# Nanobody design against a Hoeflea acyl-CoA thioesterase

The target was the tol-pal system-associated acyl-CoA thioesterase from Hoeflea.

Target sequence, possibly one domain of the protein: MKETLAGELAGNGHRLMQRVYYEDTDFSGVVYHARYLHFLERGRTDFLRCLGINQSELAGGDGDGLAFVVYHIDITFRAAARMDDILEIKTEPARLTGVRLVLDQKIVCNDKELIDATVTVATVDRQGRLTRMPKDTAHMFGF

Starting nanobody, numbered sequentially along the chain: QVQLQESGGGLVQPGGSLRLSCAASGTTISKNSMGWYRQAPGKERELVASINFIGKTIYAESVEGRFTISRDNVKNTLYLQMNSLKPEDTAMYYCRDITGHSWGQGTQVTVSS

Predicted structure:
């Protein structure tokens, strides 16, 4: 079966479409701000899947014992989304500095930027210690 | 179902050239990281060249300046142009869809006088 719900690689990064549902909103009638972190995470997870990087296998399967953990998020909430809005979650690698990968992420609705974020992830081994990203993995990200 | 079919291998004299081709089906190579690997008898399979989804390339040090990886998105085909071939380039060459975790069956390159 074709992947009809997955995001796709686009330009130097990735895009994922997300509908806002009732559960995503709060009493004010707009998306509760913490939900955007969940949407951004879905974008990052699907990006890795599109690249062929299986996080479940990396963490403890037959991979090399590599995991990605969020180290820092800088996020700006520019405008609100509402129930039934269709969000475009964009993810693009910005920089790789040894053990840290910096991703620029945006959430857009009807050509309006709602969320602007910079997410730094660290690469760790099975013991949680910082480890250098392998060169072939860095290459898959576009470096 | 992804299938990768290599061709273009053969016997060539030192200093000669070959162009390997890898026709892909069941996947779109323009969106994937793709690579060429080789394995000489008694040695482990090693990366020769790869091209990532945005078109950046990397090469093994031993082939840099002599080999060129490229792709034709219309034909959905990956290429390896091999110039100035040396006897140590003798190996089975494999096409790999790095993103999709698929391997071709390989094509033999033999460099011998």
């Amino acid at each position: 079966m074709k992947e009809t719900l997955a995001g796709e690689l686009a330009g130097n990064g990735h895009r994922l479409m997300q509908r806002v549902y009732y559960e995503d909103t709060d009493f004010s009638g707009v998306v509760y701000h913490a939900r955007y972190l969940h949407f951004l995470e879905r974008g990052r997870t699907d990006f890795l899947r599109c690249l062929g990087i299986n996080q479940s296998e990396l963490a403890g399967g037959d991979g090399d014992g590599l995991a990605f953990v969020v180290y820092h998020i800088d996020i700006t909430f520019r405008a609100a989304a509402r129930m039934d809005d269709i969000l475009e979650i964009k993810t693009e690698p910005a920089r790789l500095t040894g053990v840290r990968l910096v991703l620029d992420q945006k959430i857009v609705c009807n050509d309006k930027e709602l969320i602007d974020a910079t997410v730094t992830v660290a690469t760790v081994d099975r013991q949680g210690r910082l480890t250098r990203m392998p060169k072939d993995t860095a290459h898959m990200f576009g470096f | 179902q992804v299938q990768l079919q290599e061709s273009g291998g053969g016997l060539v004299q030192p200093g000669g050239s070959l162009r390997l081709s890898c026709a892909a089906s069941g996947t779109t190579i323009s969106k994937n990281s793709m690579g060429w690997y080789r394995q000489a008898p008694g040695k482990e399979r090693e990366l020769v060249a790869s091209i990532n989804f945005i078109g950046k390339t990397i090469y093994a040090e031993s082939v840099e300046g002599r080999f060129t990886i490229s792709r034709d998105n219309v034909k959905n085909t990956l290429y390896l142009q091999m110039n100035s071939l040396k006897p140590e380039d003798t190996a089975m060459y494999y096409c790999r869809d790095i993103t999709g975790h698929s391997w071709g069956q390989g094509t033999q390159v033999t460099v011998s006088s």

All structures and outcomes here are computed predictions, and none was measured in an experiment.

## Variant 1: I58R and G100R

With I58R in CDR2 and G100R in CDR3, predicted binding was improved, and the variant became the running best. The binder's I58 had packed only against target H139. The longer, positively charged R58 also reached target K135 and formed a salt bridge with D136 on the same helix. Binder position 100 had no stable contact before or after. Since the changes came together, neither could be given the credit.

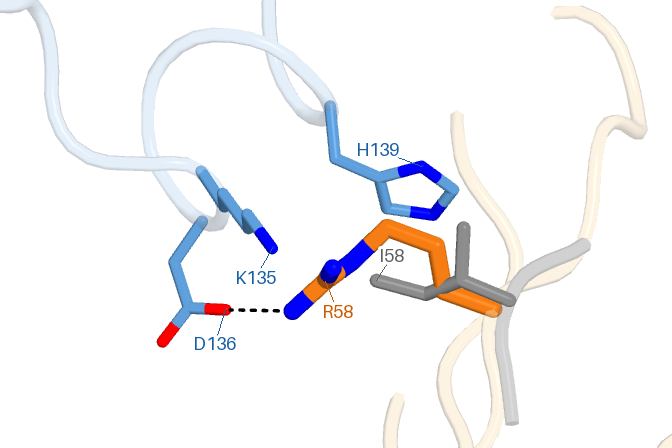
I58R beside target K135, D136 and H139, with the old side chain gray, the new one orange and the target's residues blue. Here and below, any dashes link polar atoms that lie close in one sampled model; the text goes by what most predictions agree on, which may be fewer bonds.

## Variant 2: R58N

Changing the binder's R58 to asparagine had a negative predicted effect, so R58 stayed. N58 still lay against target H139 but lost K135 and the salt bridge to D136. A short, polar amide may have offered too little nonpolar surface to make up for the lost reach.

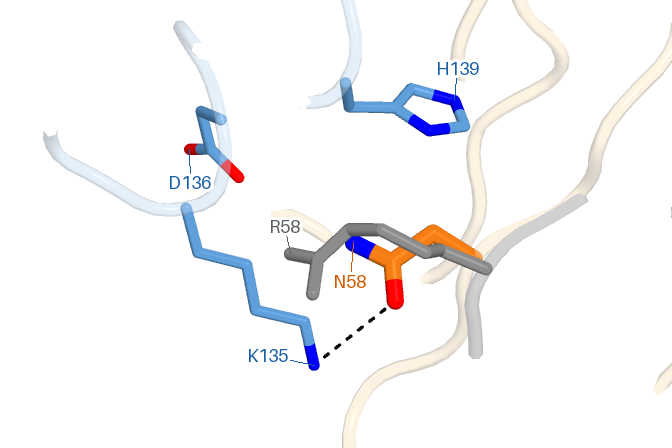
R58N with target K135, D136 and H139.

## Variant 3: N52V

N52V, in CDR2, reduced predicted binding and was dropped. The binder's N52 had made two hydrogen bonds with target H139, one from its own backbone and one to the target's backbone. Valine, whose side chain cannot hydrogen bond, made neither and packed against H139 and M140.

The pose shifted: binder K56 lost its hydrogen bond to H139, while binder T99 traded a bond to the backbone of target L51 for one to C50 and gained packing on L9 and C50. N52 therefore seemed to help hold the nanobody in register.

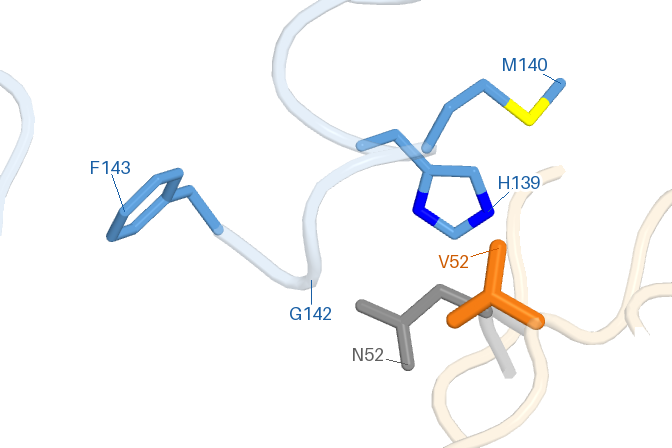
N52V with target H139, M140, G142 and F143.

## Variant 4: I51Q and F53N

The CDR2 changes I51Q and F53N had a strongly negative predicted effect and were not kept. The binder's I51 had only grazed target H139, whereas F53 had rested against target L9, N12 and L51. The variant could not be placed on the target with confidence. Making both side chains polar may have removed hydrophobic packing, disturbed the loop, or both.

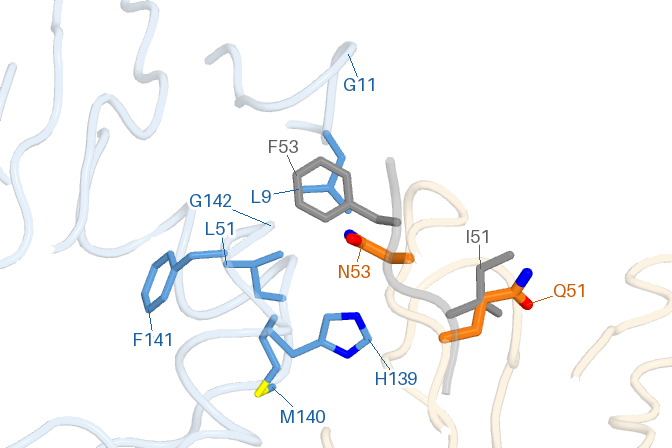
F53N and I51Q with target residues including L9, L51 and H139.

## Variant 5: R58Y

Predicted binding was reduced by R58Y, leaving the running best as it was. Tyrosine kept only the contact with target H139. Binder H101 gained packing on target G52, but hydrogen bonds from binder N52 to H139 and from binder T99 to target L51 disappeared. The bulky, rigid ring may have fitted poorly against the helix.

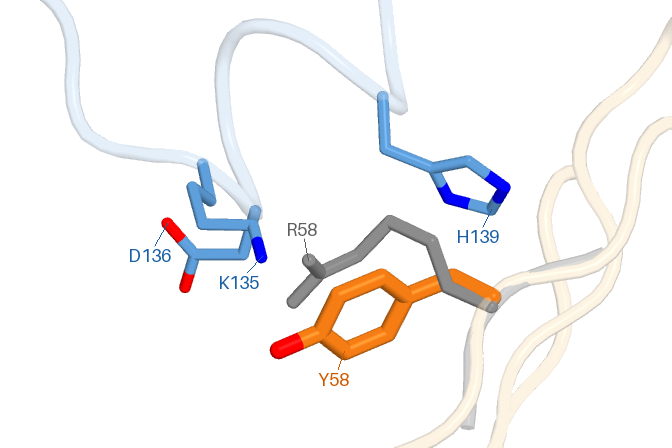
R58Y with target K135, D136 and H139.

## Variant 6: R58I

Restoring the original isoleucine with R58I left predicted binding essentially unchanged, and R58 was retained. I58 touched only target H139, and binder N52 lost the hydrogen bond from its backbone. The salt bridge to target D136 thus appeared dispensable, provided an aliphatic side chain covered H139. This also hinted that G100R had contributed in variant 1, although no contact accounted for that.

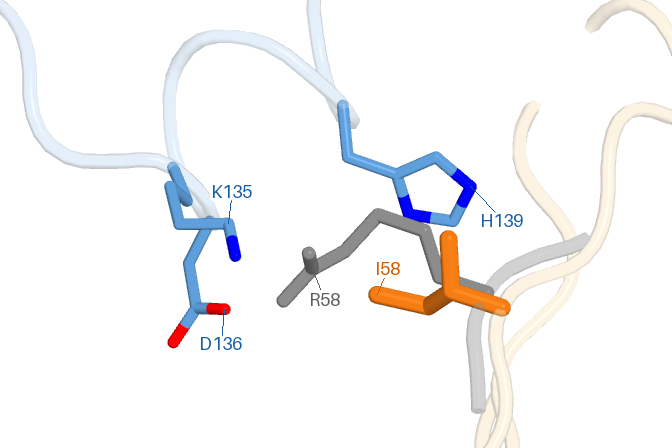
R58I with target K135, D136 and H139.

## Variant 7: S33T

For S33T in CDR1, the predicted effect was positive, giving a new running best. The binder's serine had scarcely reached target M140, but threonine packed against it. The added methyl group probably filled a small gap beside the nonpolar methionine, outweighing the loss of a hydrogen bond from binder K56 to the backbone of target G142.

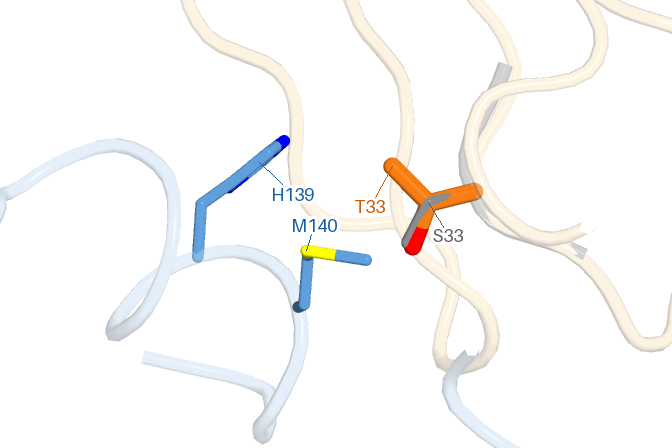
S33T with target H139 and M140.

## Variant 8: I54L and T99S

Together, I54L in CDR2 and T99S in CDR3 reduced predicted binding, and both were discarded. Like isoleucine, the binder's L54 lay against target N12 and G142. S99 replaced threonine's packing on target L51 with a hydrogen bond to that residue's backbone, and binder K56 regained its bond to G142. The lost methyl group or the different branching of leucine could have been responsible.

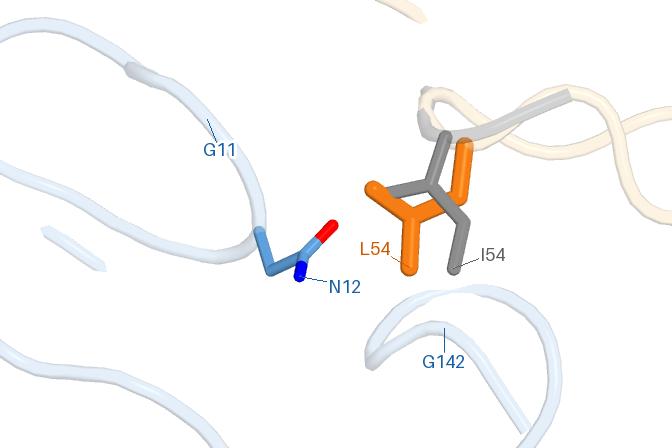
I54L with target G11, N12 and G142.

## Variant 9: N52T

N52T sharply reduced predicted binding, so the running best kept its asparagine. The binder's N52 had packed on target H139 and hydrogen bonded to its backbone, but with threonine no reliable pose emerged. Polarity alone was evidently not enough, perhaps because the shorter, branched side chain could not put a donor where the amide had.

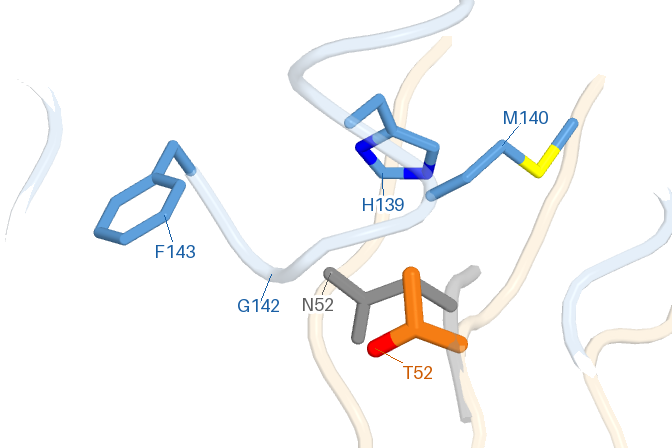
N52T with target H139, M140, G142 and F143.

## Variant 10: I98Q

With I98Q in CDR3, predicted binding was improved, and this variant took over as the running best. The binder's I98 had packed against target M140, which glutamine only brushed. Meanwhile, binder N52 gained contact with target G142, and binder F53 with target F47. The benefit may have been indirect, with a looser fit at position 98 letting CDR2 settle more closely.

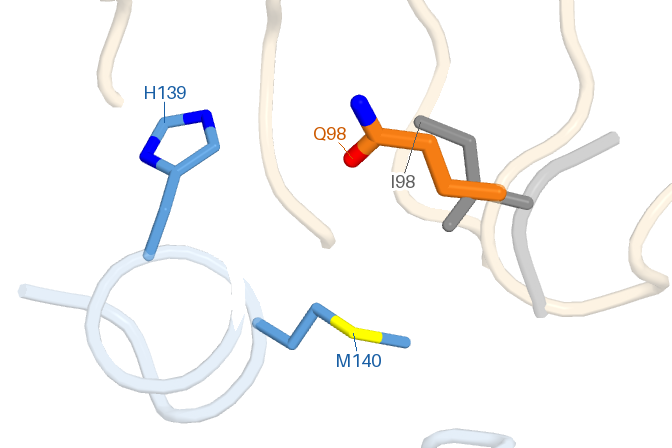
I98Q with target H139 and M140.

## Variant 11: S50M

The predicted effect of S50M in CDR2 was negative, and serine remained. The binder's S50 had hydrogen bonded to target H139, whereas methionine simply packed against H139 and D136. Binder K56 gained a hydrogen bond to H139, but the recently acquired contacts with target G142 and F47 vanished. The larger side chain probably displaced CDR2 as well as removing a useful hydroxyl.

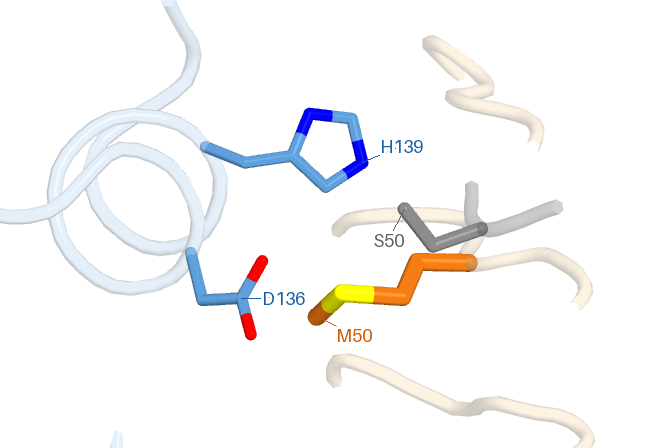
S50M with target D136 and H139.

## Variant 12: S50A and N52T

Combining S50A and N52T in CDR2 greatly reduced predicted binding, and the pair was set aside. Both original binder residues had hydrogen bonded to target H139, and without them the model found no dependable pose. N52T had already done this alone, so the cost of S50A remained unknown.

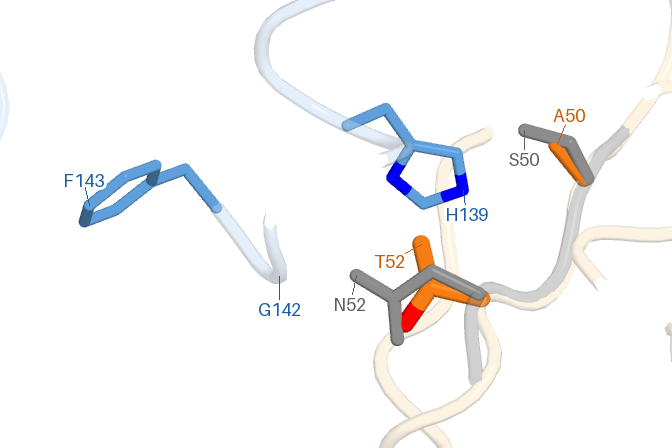
N52T and S50A, laid onto the earlier design's pose, with target H139, G142 and F143.

## Variant 13: F53L

F53L, in CDR2, had a negative predicted effect and was not carried forward. The binder's phenylalanine had packed against target L9, N12, F47 and L51. Leucine made only glancing contacts with N12, L51 and M140 through G142. Binder K31, N52 and K56 picked up contacts with target G11, H139 and F143, respectively, without making up the difference. Leucine was probably too small to fill this largely hydrophobic site.

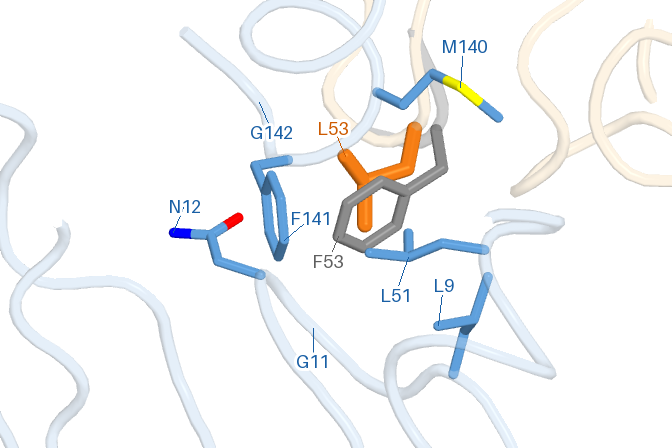
F53L with target residues including L9, N12, L51 and F141.

## Variant 14: T28E

Predicted binding was about unchanged with T28E in CDR1, and the running best stood. Neither threonine nor glutamate made a lasting contact with the target, so the added negative charge apparently had nothing nearby to attract or repel.

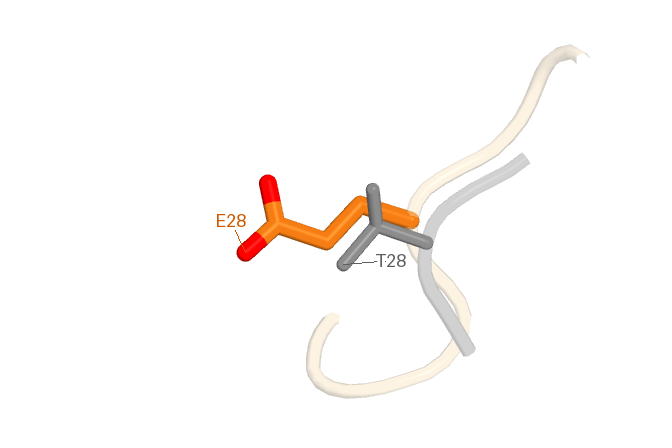
T28E, with no target residue close enough to be drawn.

## Variant 15: I51L and I54S

When I51L and I54S were made in CDR2, predicted binding was greatly reduced, and neither change was kept. The binder's I51 had been marginal to target H139, while I54 had packed between target N12 and G142. The variant's pose was uncertain. Serine may have been too small to bridge those two target loops, but leucine could also have altered the shape of CDR2.

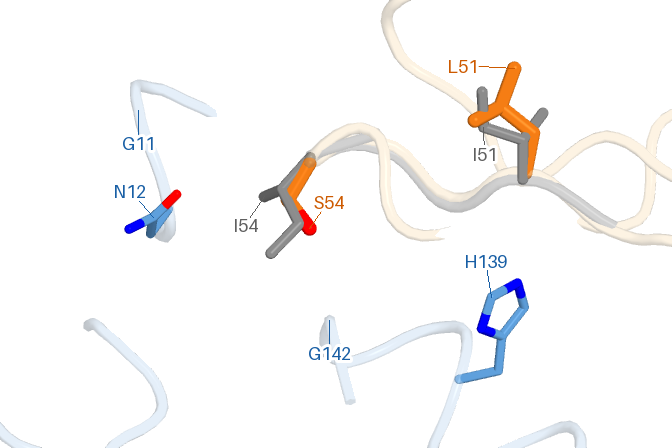
I54S and I51L, laid onto the earlier design's pose, with target G11, N12, H139 and G142.

## Variant 16: N52Y

N52Y had a large negative predicted effect, and the running best was unaffected. The binder's N52 had fitted against target H139 and G142, with two hydrogen bonds to H139. Tyrosine yielded no trustworthy pose, plausibly because its ring was too large for a position so close to the target's backbone.

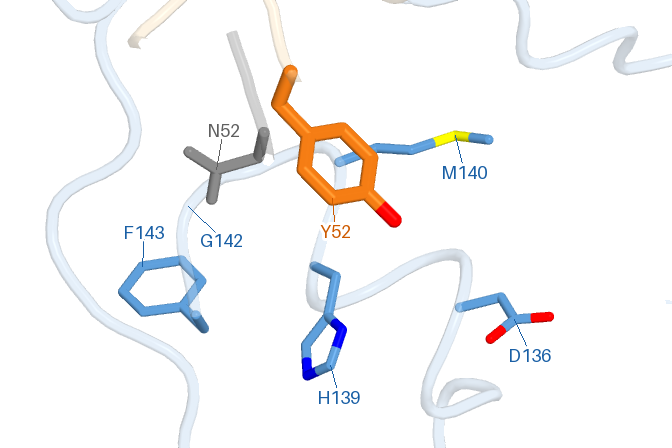
N52Y with target residues including H139, M140 and G142.

## Variant 17: N52D

With N52D, predicted binding was again much reduced, and asparagine stayed. No convincing pose was found, even though aspartate has nearly the same shape. It lacks the amide's hydrogen bond donor and would put a negative charge near the backbone carbonyl of target H139. Taken together, the changes at binder position 52 suggested that both shape and donor mattered.

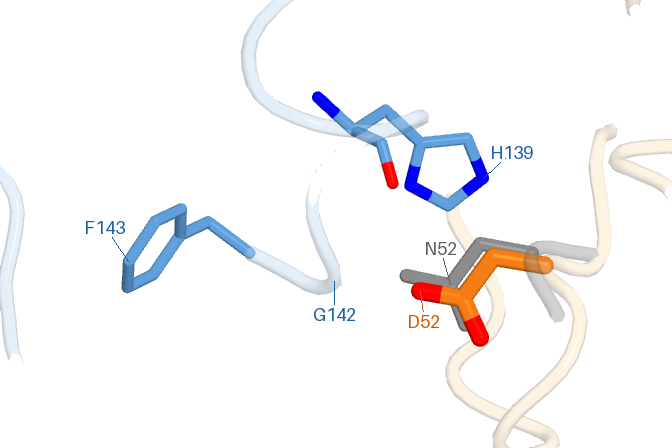
N52D, laid onto the earlier design's pose, with target H139, G142 and F143.

## Variant 18: F53W and H101K

F53W in CDR2 and H101K in CDR3 left predicted binding roughly unchanged and were not adopted. The binder's W53 kept all of phenylalanine's partners, added target G13, P93 and F141, and hydrogen bonded to the backbone of M140. Binder K101 preserved histidine's hydrogen bond to the backbone of target G52. The site seemed to admit a larger ring, but the extra contacts brought no net gain, and opposing effects of the two changes could not be excluded.

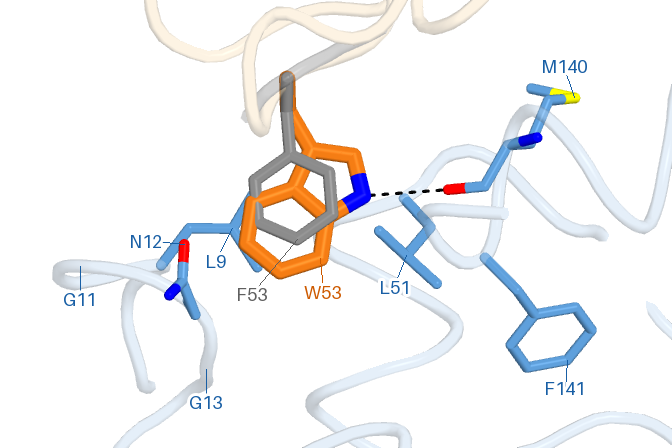
F53W with target residues including L9, N12, L51, M140 and F141.

## Final design

The best design overall was variant 10, carrying S33T, I58R, I98Q and G100R. Its predicted binding was greatly improved over the start, and its interface was modelled with confidence.

Final sequence: QVQLQESGGGLVQPGGSLRLSCAASGTTISKNTMGWYRQAPGKERELVASINFIGKTRYAESVEGRFTISRDNVKNTLYLQMNSLKPEDTAMYYCRDQTRHSWGQGTQVTVSS

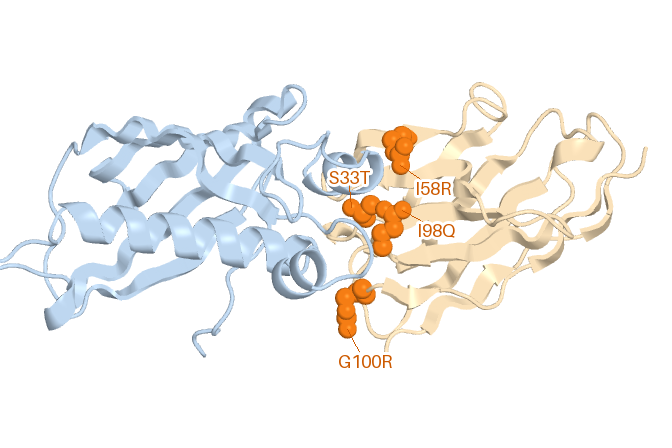
The final complex, with the target pale blue, the binder pale orange and the side chains that differ from the start as orange spheres.

## What the predictions favored

The interface centered on CDR2 and target H139. There the predictions favored asparagine at binder position 52, serine at 50, and arginine or isoleucine at 58, with the salt bridge to target D136 optional. Binder position 53 suited an aromatic ring against target L9, N12, F47 and L51. Beside target M140, threonine was preferred to serine at binder position 33, and glutamine to isoleucine at 98.

Binder I51, I54 and T99 were changed only in pairs, so keeping them was the cautious choice. The same held for R100, whose role was unexplained. Binder position 101 reached the backbone of target G52 as either histidine or lysine.

The predictions argued most firmly against replacing binder N52, even with a close analogue, and against paired CDR2 changes that made F53 or I54 small and polar. They also disfavored methionine at binder position 50, leucine at 53, and asparagine or tyrosine at 58.